Mutating a minibinder against the endoribonuclease YbeY

An aspartate, carrying its negative charge among aromatic and aliphatic side chains, marks the binding site on endoribonuclease YbeY from Tropheryma whipplei. It sits on a strand, and the site extends over neighboring strands, loops and a helix. All structures and binding outcomes described here come from computation, not measurement.

Target sequence: MTGLLYLQNSSGYNDCYFKTESLVDFLYRTLFIDKGSYLGVSFITAAEMRDLKIKHFGVNEDSDVLSFPIDEIAPGSENSLVYGVLGDIVVCPETVMRQAVRHPFEHEIYLLVVHGFLHLLGFDHSDAPSKKEMFSLQAKLIEDFFALENLGTPSEEITITPDLRPSLGRI

Starting minibinder, 70 residues: MKEAEKVLKKLEEIAAELPEVDPKLEVLIVRMERAFEKLDETGSPKYEVALDLMKLNGRKELEKKRKAAQ

This is the structural model for those sequences.
Amino acid sequence: MTGLLYLQNSSGYNDCYFKTESLVDFLYRTLFIDKGSYLGVSFITAAEMRDLKIKHFGVNEDSDVLSFPIDEIAPGSENSLVYGVLGDIVVCPETVMRQAVRHPFEHEIYLLVVHGFLHLLGFDHSDAPSKKEMFSLQAKLIEDFFALENLGTPSEEITITPDLRPSLGRI
Amino acid sequence: MKEAEKVLKKLEEIAAELPEVDPKLEVLIVRMERAFEKLDETGSPKYEVALDLMKLNGRKELEKKRKAAQ
């Protein structure tokens, strides 16, 4: 399953992956994405993240996660898996470490990957209904993954108040 | 996009010379090829962003292969 996941870490933080491969497998199964689908997850430096934002968005800001969809697919259904080249999720661990969150760094990495994955599948939070739909699904996926992996109950910071992370609200 | 195209060509050349499929290179190549197809089809600049990320990753993979050959 992991052979179609491009997983790369050039951020300088050795312990960034955690259970990301298992998380991706869980997301594919739960959202009915064909196992042959392609996904990239990259952990990069803050400088690399800023360069991407400056070059393509004209903004010199830090971000913890960005998503770059390619095939623009949506979730499938139990009897109709969806295939595609989903795109890339890019995470900056340095930015995550600087955020004043009260839950484990590992749990934040899972939140960012789930958030980026939903963006690849066409979810957004541009208005109140879209925001409620996306964040409700995000919370459910995180709760279910934590139960599956025996990670305990996720923090309320993760499931209820993602507003503390402006990057999640924008991209 | 000329730089991303050069990286893709180098990745393809290395992959073709390997005795076995390198899954990480194959996944990167497929993703880059698809992004170029989308850029050609749509003209949308968002695929240029995706290709710049993949170019960054491709250069890291090329450097890893270069070091492994030393």
């Amino acid at each position: 399953m992991t052979g179609l996941l491009y997983l790369q870490n050039s951020s300088g933080y050795n312990d960034c992956y955690f259970k990301t491969e298992s998380l991706v497998d869980f997301l594919y199964r739960t959202l009915f994405i064909d196992k042959g689908s392609y996904l990239g997850v990259s952990f990069i430096t803050a400088a690399e993240m800023r360069d991407l934002k400056i070059k393509h968005f004209g903004v010199n800001e830090d971000s913890d996660v960005l998503s770059f969809p390619i095939d623009e697919i949506a979730p499938g259904s139990e009897n109709s898996l969806v295939y595609g080249v989903l795109g890339d999720i890019v995470v900056c661990p340095e930015t995550v470490m600087r955020q004043a969150v009260r839950h484990p760094f590992e749990h934040e990495i899972y939140l960012l990957v789930v958030h980026g994955f939903l963006h690849l599948l066409g979810f957004d939070h541009s208005d109140a209904p879209s925001k409620k739909e996306m964040f409700s699904l995000q919370a459910k996926l995180i709760e279910d993954f934590f139960a599956l992996e025996n990670l305990g109950t996720p923090s309320e910071e993760i499931t209820i108040t993602p507003d503390l992370r402006p990057s999640l609200g924008r991209i | 996009m000329k730089e991303a195209e050069k990286v893709l060509k180098k990745l393809e050349e290395i992959a073709a010379e390997l005795p076995e499929v390198d899954p990480k290179l194959e996944v990167l190549i497929v993703r880059m090829e698809r992004a170029f197809e989308k850029l050609d089809e749509t003209g949308s600049p968002k695929y240029e962003v995706a290709l710049d990320l993949m170019k960054l990753n491709g250069r890291k993979e090329l450097e890893k292969k270069r070091k492994a050959a030393q």

The binder meets this aspartate, Asp88, and its surroundings with helices 2 and 3. Each candidate adds one mutation to the reference, the best design so far, and is compared with it. A mutation is carried forward only if its candidate becomes the reference.

1. What does Met54Ala do in binder helix 3, where the methionine rests against target Ile70? Result: The candidate is expected to be a weaker binder. Ala54 makes no lasting contact, and binder Arg31 loses its nonpolar contacts. Binder Ala50 now reaches Ile70, but apparently does not make up for these losses.

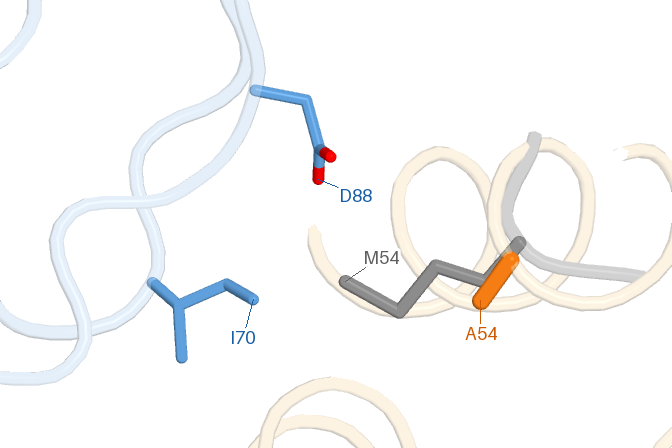
Met54Ala is shown with target Ile70 and Asp88, with the old side chain gray, the new one orange and target residues blue. Only one of the repeated predictions is pictured each time, with dashes for its possible hydrogen bonds; the text goes by what most predictions agree on, which may be fewer bonds.

2. In helix 2, binder Arg31 lies against target Tyr6, Tyr38 and Val85 and forms a salt bridge with Asp88. How does Arg31Glu fare? Result: The mutation is computed to be highly unfavorable, and the binder can no longer be placed reliably on the target. The likely cause is that attraction to Asp88 gives way to repulsion between carboxylates.

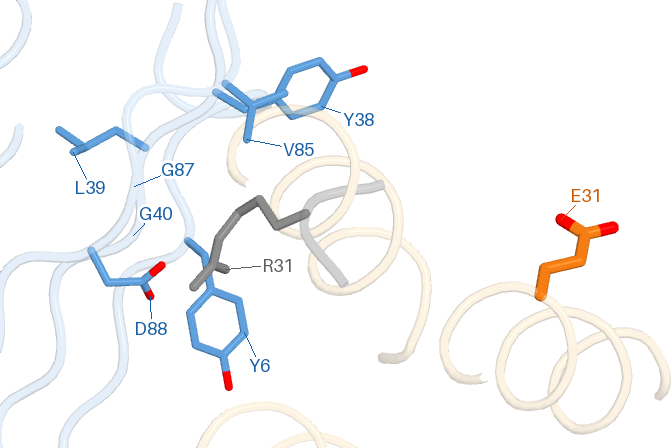
Arg31Glu is laid onto the earlier design's pose, with target Tyr6, Tyr38, Val85 and Asp88.

3. Binder Tyr47, in helix 3, leans on target Ile70 and hydrogen bonds to its backbone and to Glu72. What follows from Tyr47Arg? Result: A much weaker binder is expected. Arg47 finds no stable partner, even with acidic Glu72 in this loop. A flexible, charged chain seems a poor substitute for a ring that both covers Ile70 and positions a hydrogen bond.

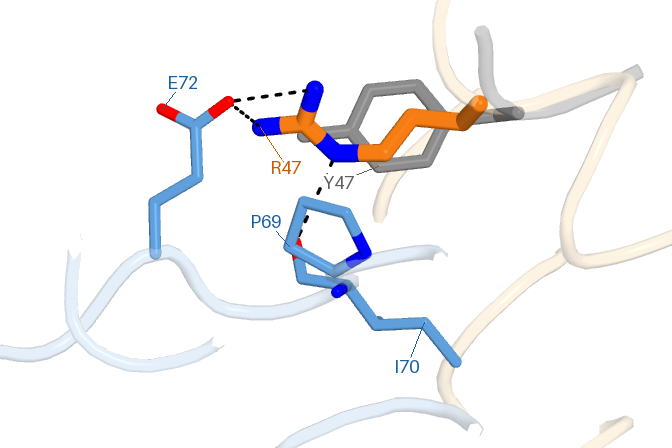
Tyr47Arg appears beside target Pro69, Ile70 and Glu72.

4. How does Val49Ala affect binder helix 3, where the valine touches target His56 and Phe68? Result: It is predicted to be helpful, and this candidate becomes the reference. Ala49 keeps both partners. Binder Ala50 gains contact with Phe68, and binder Asn57 and Lys60 with target Gln8, although Arg31 leaves target Tyr38 and Val85. The smaller side chain may let the helix settle differently.

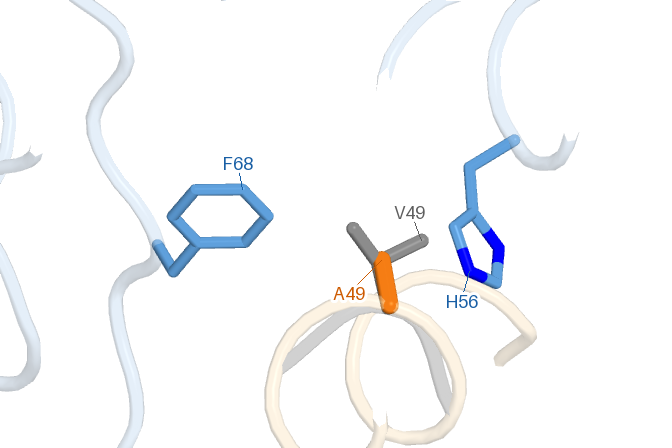
Val49Ala is drawn with target His56 and Phe68.

5. Binder Arg31 now touches target Tyr6 and pairs with Asp88. What is the effect of Arg31Lys? Result: The candidate is expected to be a stronger binder, so Lys31 joins Ala49 in the reference. Lysine keeps the salt bridge and lies against target Tyr38, Leu39 and Val85, while binder Met54 slips off target Ile70. Its compact charged tip may fit this space better than arginine's broad guanidinium group.

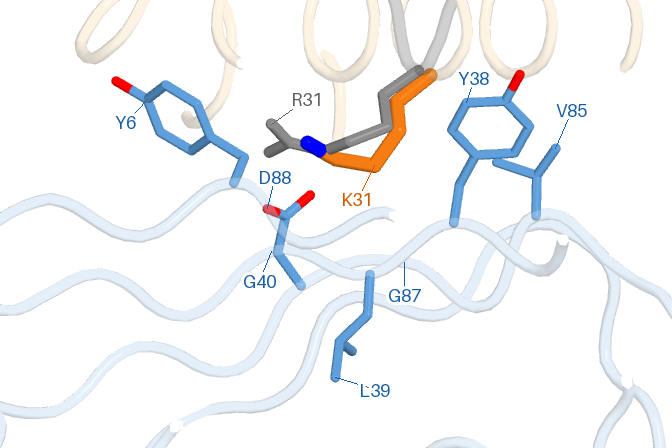
Arg31Lys is shown among target Tyr6, Tyr38, Leu39, Val85 and Asp88.

6. Binder Glu48, in helix 3, only grazes target His56. What happens with Glu48Tyr? Result: The mutation is predicted to be very harmful. Tyrosine makes just as little contact with His56. Elsewhere, binder Val27 and Lys31 lose target Leu5 and Leu39 respectively, and Tyr47 regains a hydrogen bond to target Glu72. These small shifts do not explain so large an effect.

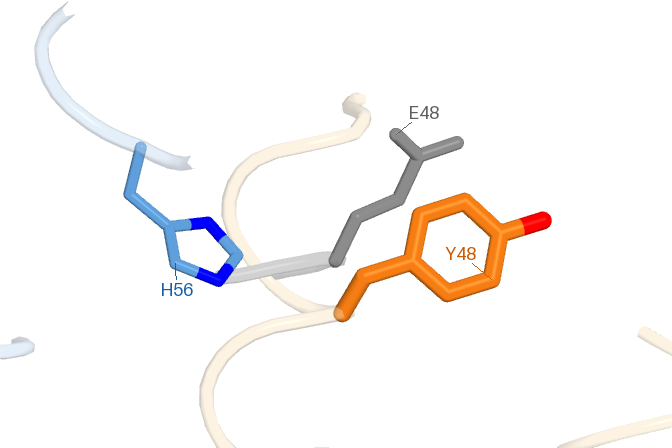
Glu48Tyr appears with target His56.

7. What about Leu56Met, at a helix 3 position where the binder's leucine sits against target Glu48? Result: The change is computed to be neutral, and the reference stands. Methionine retains Glu48 and also reaches target Ile44. The added contact may be too slight to matter, or be offset by the cost of ordering a more flexible chain.

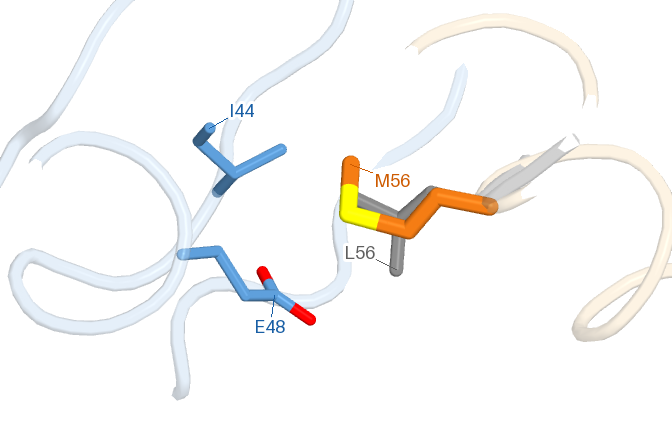
Leu56Met is drawn beside target Ile44 and Glu48.

8. Binder Ala49 touches target His56 and Phe68. How does Ala49Trp compare? Result: Predicted binding is about the same, so alanine stays. Tryptophan keeps both neighbors, hydrogen bonds to His56 and extends to target Phe57 and Ile171. There appears to be room for a large ring, so size alone is unlikely to explain why alanine outperforms valine.

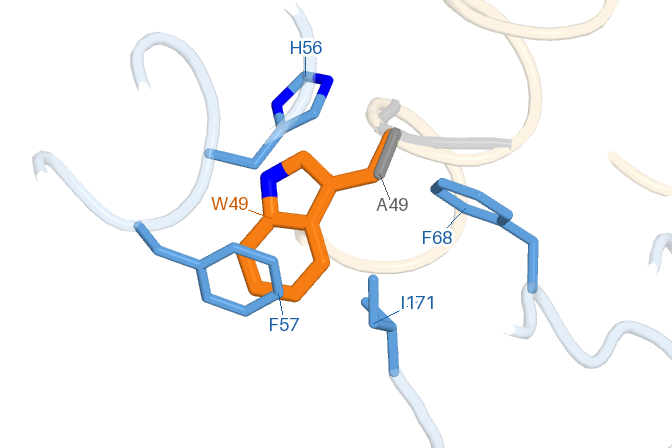
Ala49Trp is shown with target His56, Phe57, Phe68 and Ile171.

9. In helix 2, binder Lys24 lies along target Tyr6 and hydrogen bonds to the backbone of Leu7. What does Lys24Ala do? Result: It is predicted to be harmless, but is not carried forward. Alanine still touches Tyr6 and gives up the hydrogen bond. That bond probably contributes little, perhaps because water can satisfy the same backbone group.

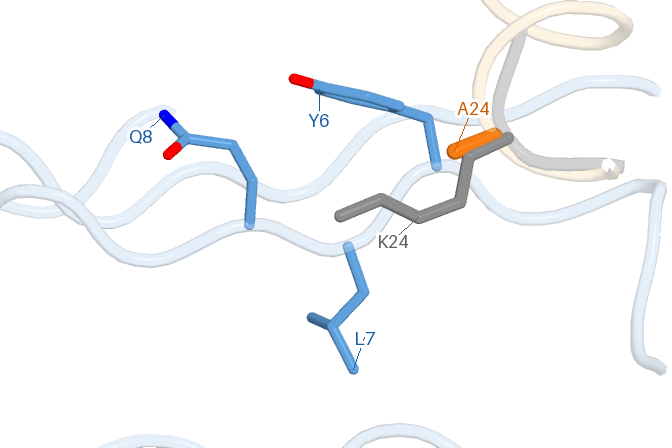
Lys24Ala appears with target Tyr6, Leu7 and Gln8.

10. Binder Ala50, in helix 3, makes only glancing contact with target Phe68. What comes of Ala50Leu? Result: This candidate is expected to be a far weaker binder. Leucine meets target Phe68, Ile70 and Asp88, while binder Arg34 loses some contact with target Asp71. The larger nonpolar group may crowd the interface or shield Asp88 from water without offering it a polar partner.

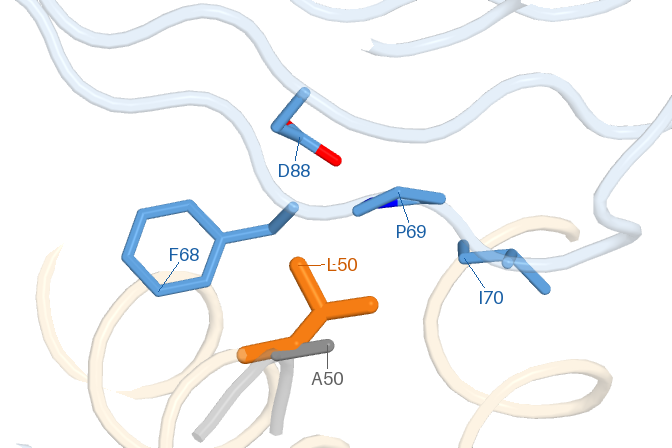
Ala50Leu is drawn among target Phe68, Pro69, Ile70 and Asp88.

11. How does Lys24Phe fare, replacing the binder lysine that contacts target Tyr6 and the Leu7 backbone? Result: The computed effect is negligible, and the reference keeps its lysine. Phenylalanine rests against Tyr6 and Leu7 without the hydrogen bond. With lysine, alanine and phenylalanine all comparable, this position seems to ask little of its side chain.

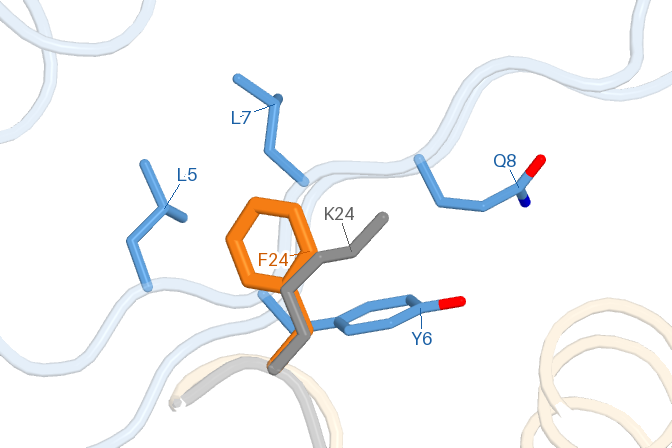
Lys24Phe is shown beside target Leu5, Tyr6, Leu7 and Gln8.

12. Binder Lys31 pairs with target Asp88 and touches Tyr38, Leu39 and Val85. What does Lys31Trp bring? Result: The mutation is computed to be strongly unfavorable. Tryptophan touches all those residues, plus target Tyr6 and Gly40, but cannot form the salt bridge. Together with the glutamate candidate, this suggests that positive charge matters more here than the amount of surface covered.

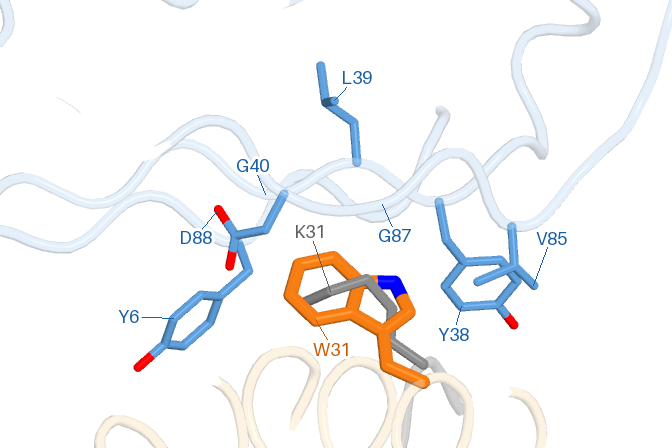
Lys31Trp appears among target Tyr6, Tyr38, Leu39, Gly40, Val85 and Asp88.

13. What happens when Ala49Ser adds a hydroxyl where the binder's alanine meets target His56 and Phe68? Result: The mutation is predicted to be harmless, and the reference is unchanged. Serine keeps both contacts and hydrogen bonds to His56. As with tryptophan, the new bond brings no clear gain, possibly because it merely replaces bonds to water.

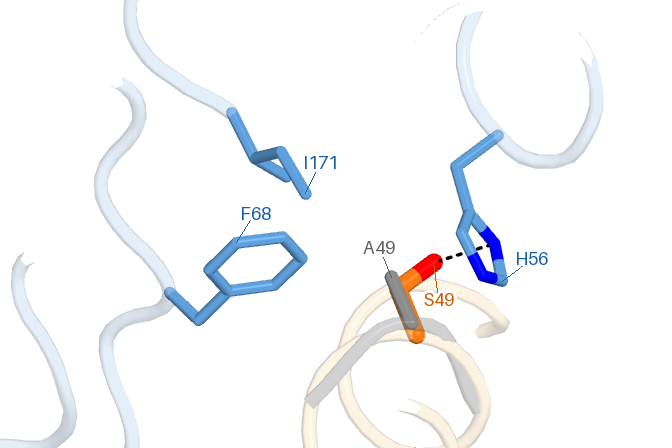
Ala49Ser is drawn with target His56, Phe68 and Ile171.

14. Binder Asp52, in helix 3, forms a salt bridge with target Lys55 and a hydrogen bond with His56. How does Asp52Asn compare? Result: An equally strong binder is expected, more or less, and aspartate stays. Asparagine holds on to His56 but loses the salt bridge. The binder's own Lys55 also no longer sits near target Lys55, so reduced repulsion may balance the lost attraction.

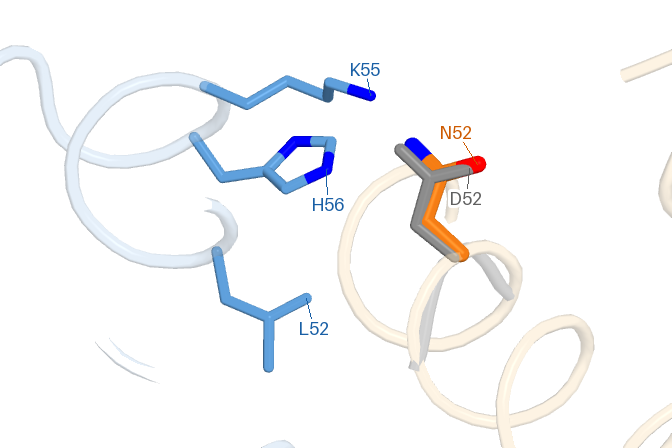
Asp52Asn is shown with target Leu52, Lys55 and His56.

15. In helix 2, binder Ala35 sits against target Ile70. What is the effect of Ala35Trp? Result: It is predicted to be severely harmful. Tryptophan still touches Ile70, but binder Tyr47 loses both its contact with that residue and its hydrogen bond to the backbone. The bulky ring probably pushes the target loop and the tyrosine apart.

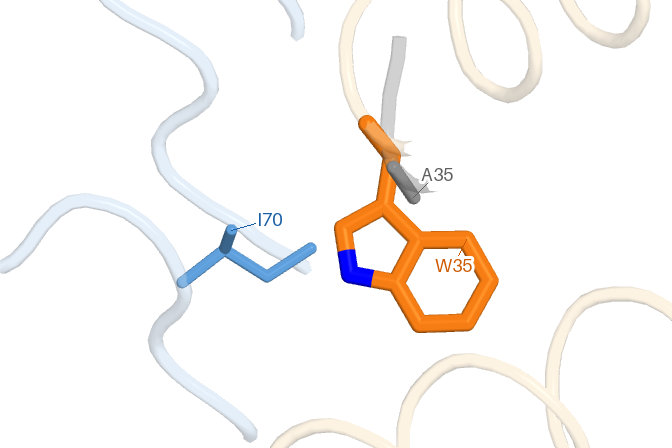
Ala35Trp appears beside target Ile70, with the old binder laid onto the new pose.

16. How does Ala35Gln fare at the same contact between binder alanine and target Ile70? Result: The mutation is computed to be unfavorable. Glutamine touches target Ile70 and Val85, and binder Lys38 gains a salt bridge to target Asp71. However, binder Arg34 loses Ile70, and Lys24 lets go of target Tyr6 and Leu7. Both replacements suggest that extra bulk here disturbs how the binder sits.

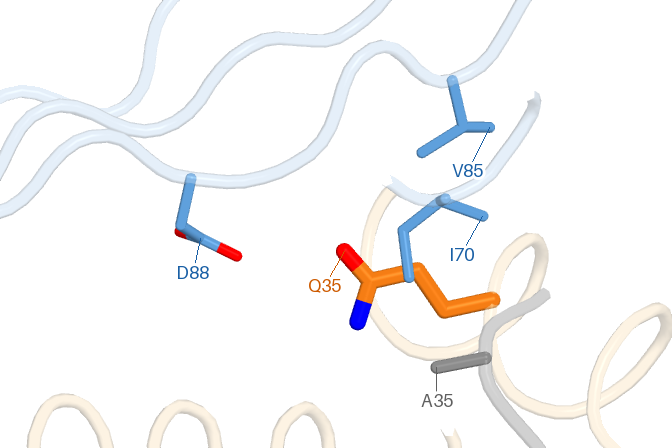
Ala35Gln is drawn with target Ile70, Val85 and Asp88.

17. Binder Arg34, in helix 2, lies across target Ile70, Asp71 and Val85 and forms a salt bridge with Asp71. What does Arg34Tyr do? Result: Predicted binding hardly changes, and arginine is retained. Tyrosine covers the same residues and hydrogen bonds to Asp71. A large side chain with a polar tip seems sufficient here, with or without a charge.

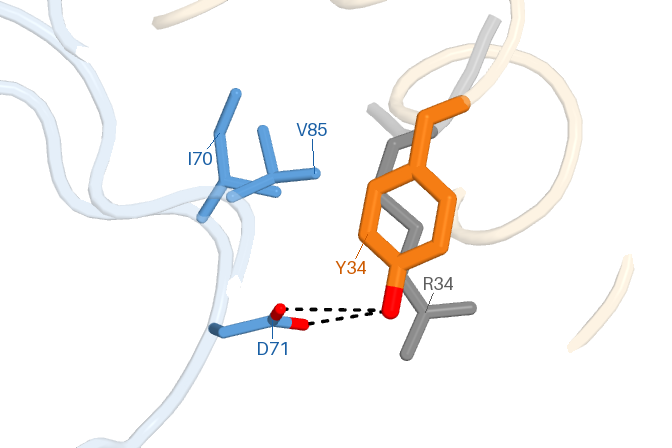
Arg34Tyr is shown beside target Ile70, Asp71 and Val85.

18. In the reference, binder Tyr47 rests on target Ile70 and hydrogen bonds to its backbone. What follows from Tyr47Asp? Result: The candidate is expected to be a weaker binder. Aspartate has no persistent contact with the target, and binder Asn57 loses some contact with target Gln8. Since replacements of either charge do worse, the loss of tyrosine's hold on the loop is the likely common cause.

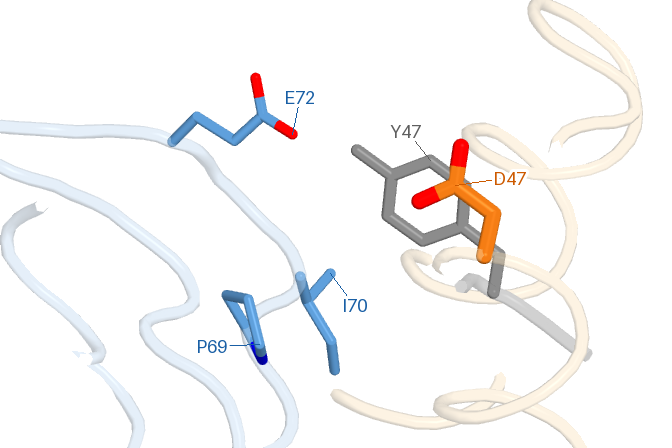
Tyr47Asp appears with target Pro69, Ile70 and Glu72.

The best design overall is candidate 5, which carries Val49Ala and Arg31Lys. It is expected to be a much stronger binder than the starting design, and its interface is modelled with confidence.

Final sequence: MKEAEKVLKKLEEIAAELPEVDPKLEVLIVKMERAFEKLDETGSPKYEAALDLMKLNGRKELEKKRKAAQ

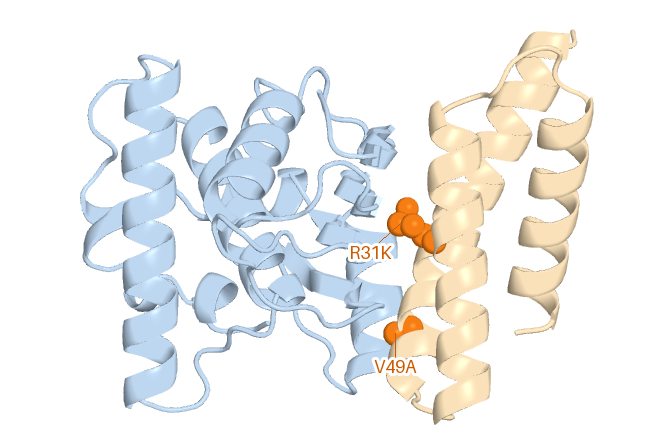
The whole final complex shows the target in pale blue and the binder in pale orange, with the Val49Ala and Arg31Lys side chains as orange spheres.

What does this target want from a binder? The predictions favor a positive charge at binder position 31 to pair with target Asp88, with lysine preferred over arginine. They also favor tyrosine at position 47, against the side chain and backbone of target Ile70. Alanine suits binder positions 35 and 50, where space appears tight. At position 49, facing target His56 and Phe68, alanine is preferred to valine, and serine and tryptophan do about as well as alanine.

Binder positions 24, 34, 52 and 56 tolerate the replacements tried, with no predicted gain. The modelled interface also includes binder Val27, Leu28 and Val30 around target Tyr6 and Tyr38, binder Leu53 against target Phe68 and Val90, and polar contacts from binder Lys46, Asn57, Lys60 and Glu61, though no candidate tests these positions.

The predictions argue against removing the positive charge at binder position 31, exchanging Tyr47 for a charged residue, or enlarging Ala35 or Ala50. They also disfavor Met54Ala, tested only in the starting design, and Glu48Tyr, for unclear reasons. On this surface, touching more of the target does not by itself improve predicted binding.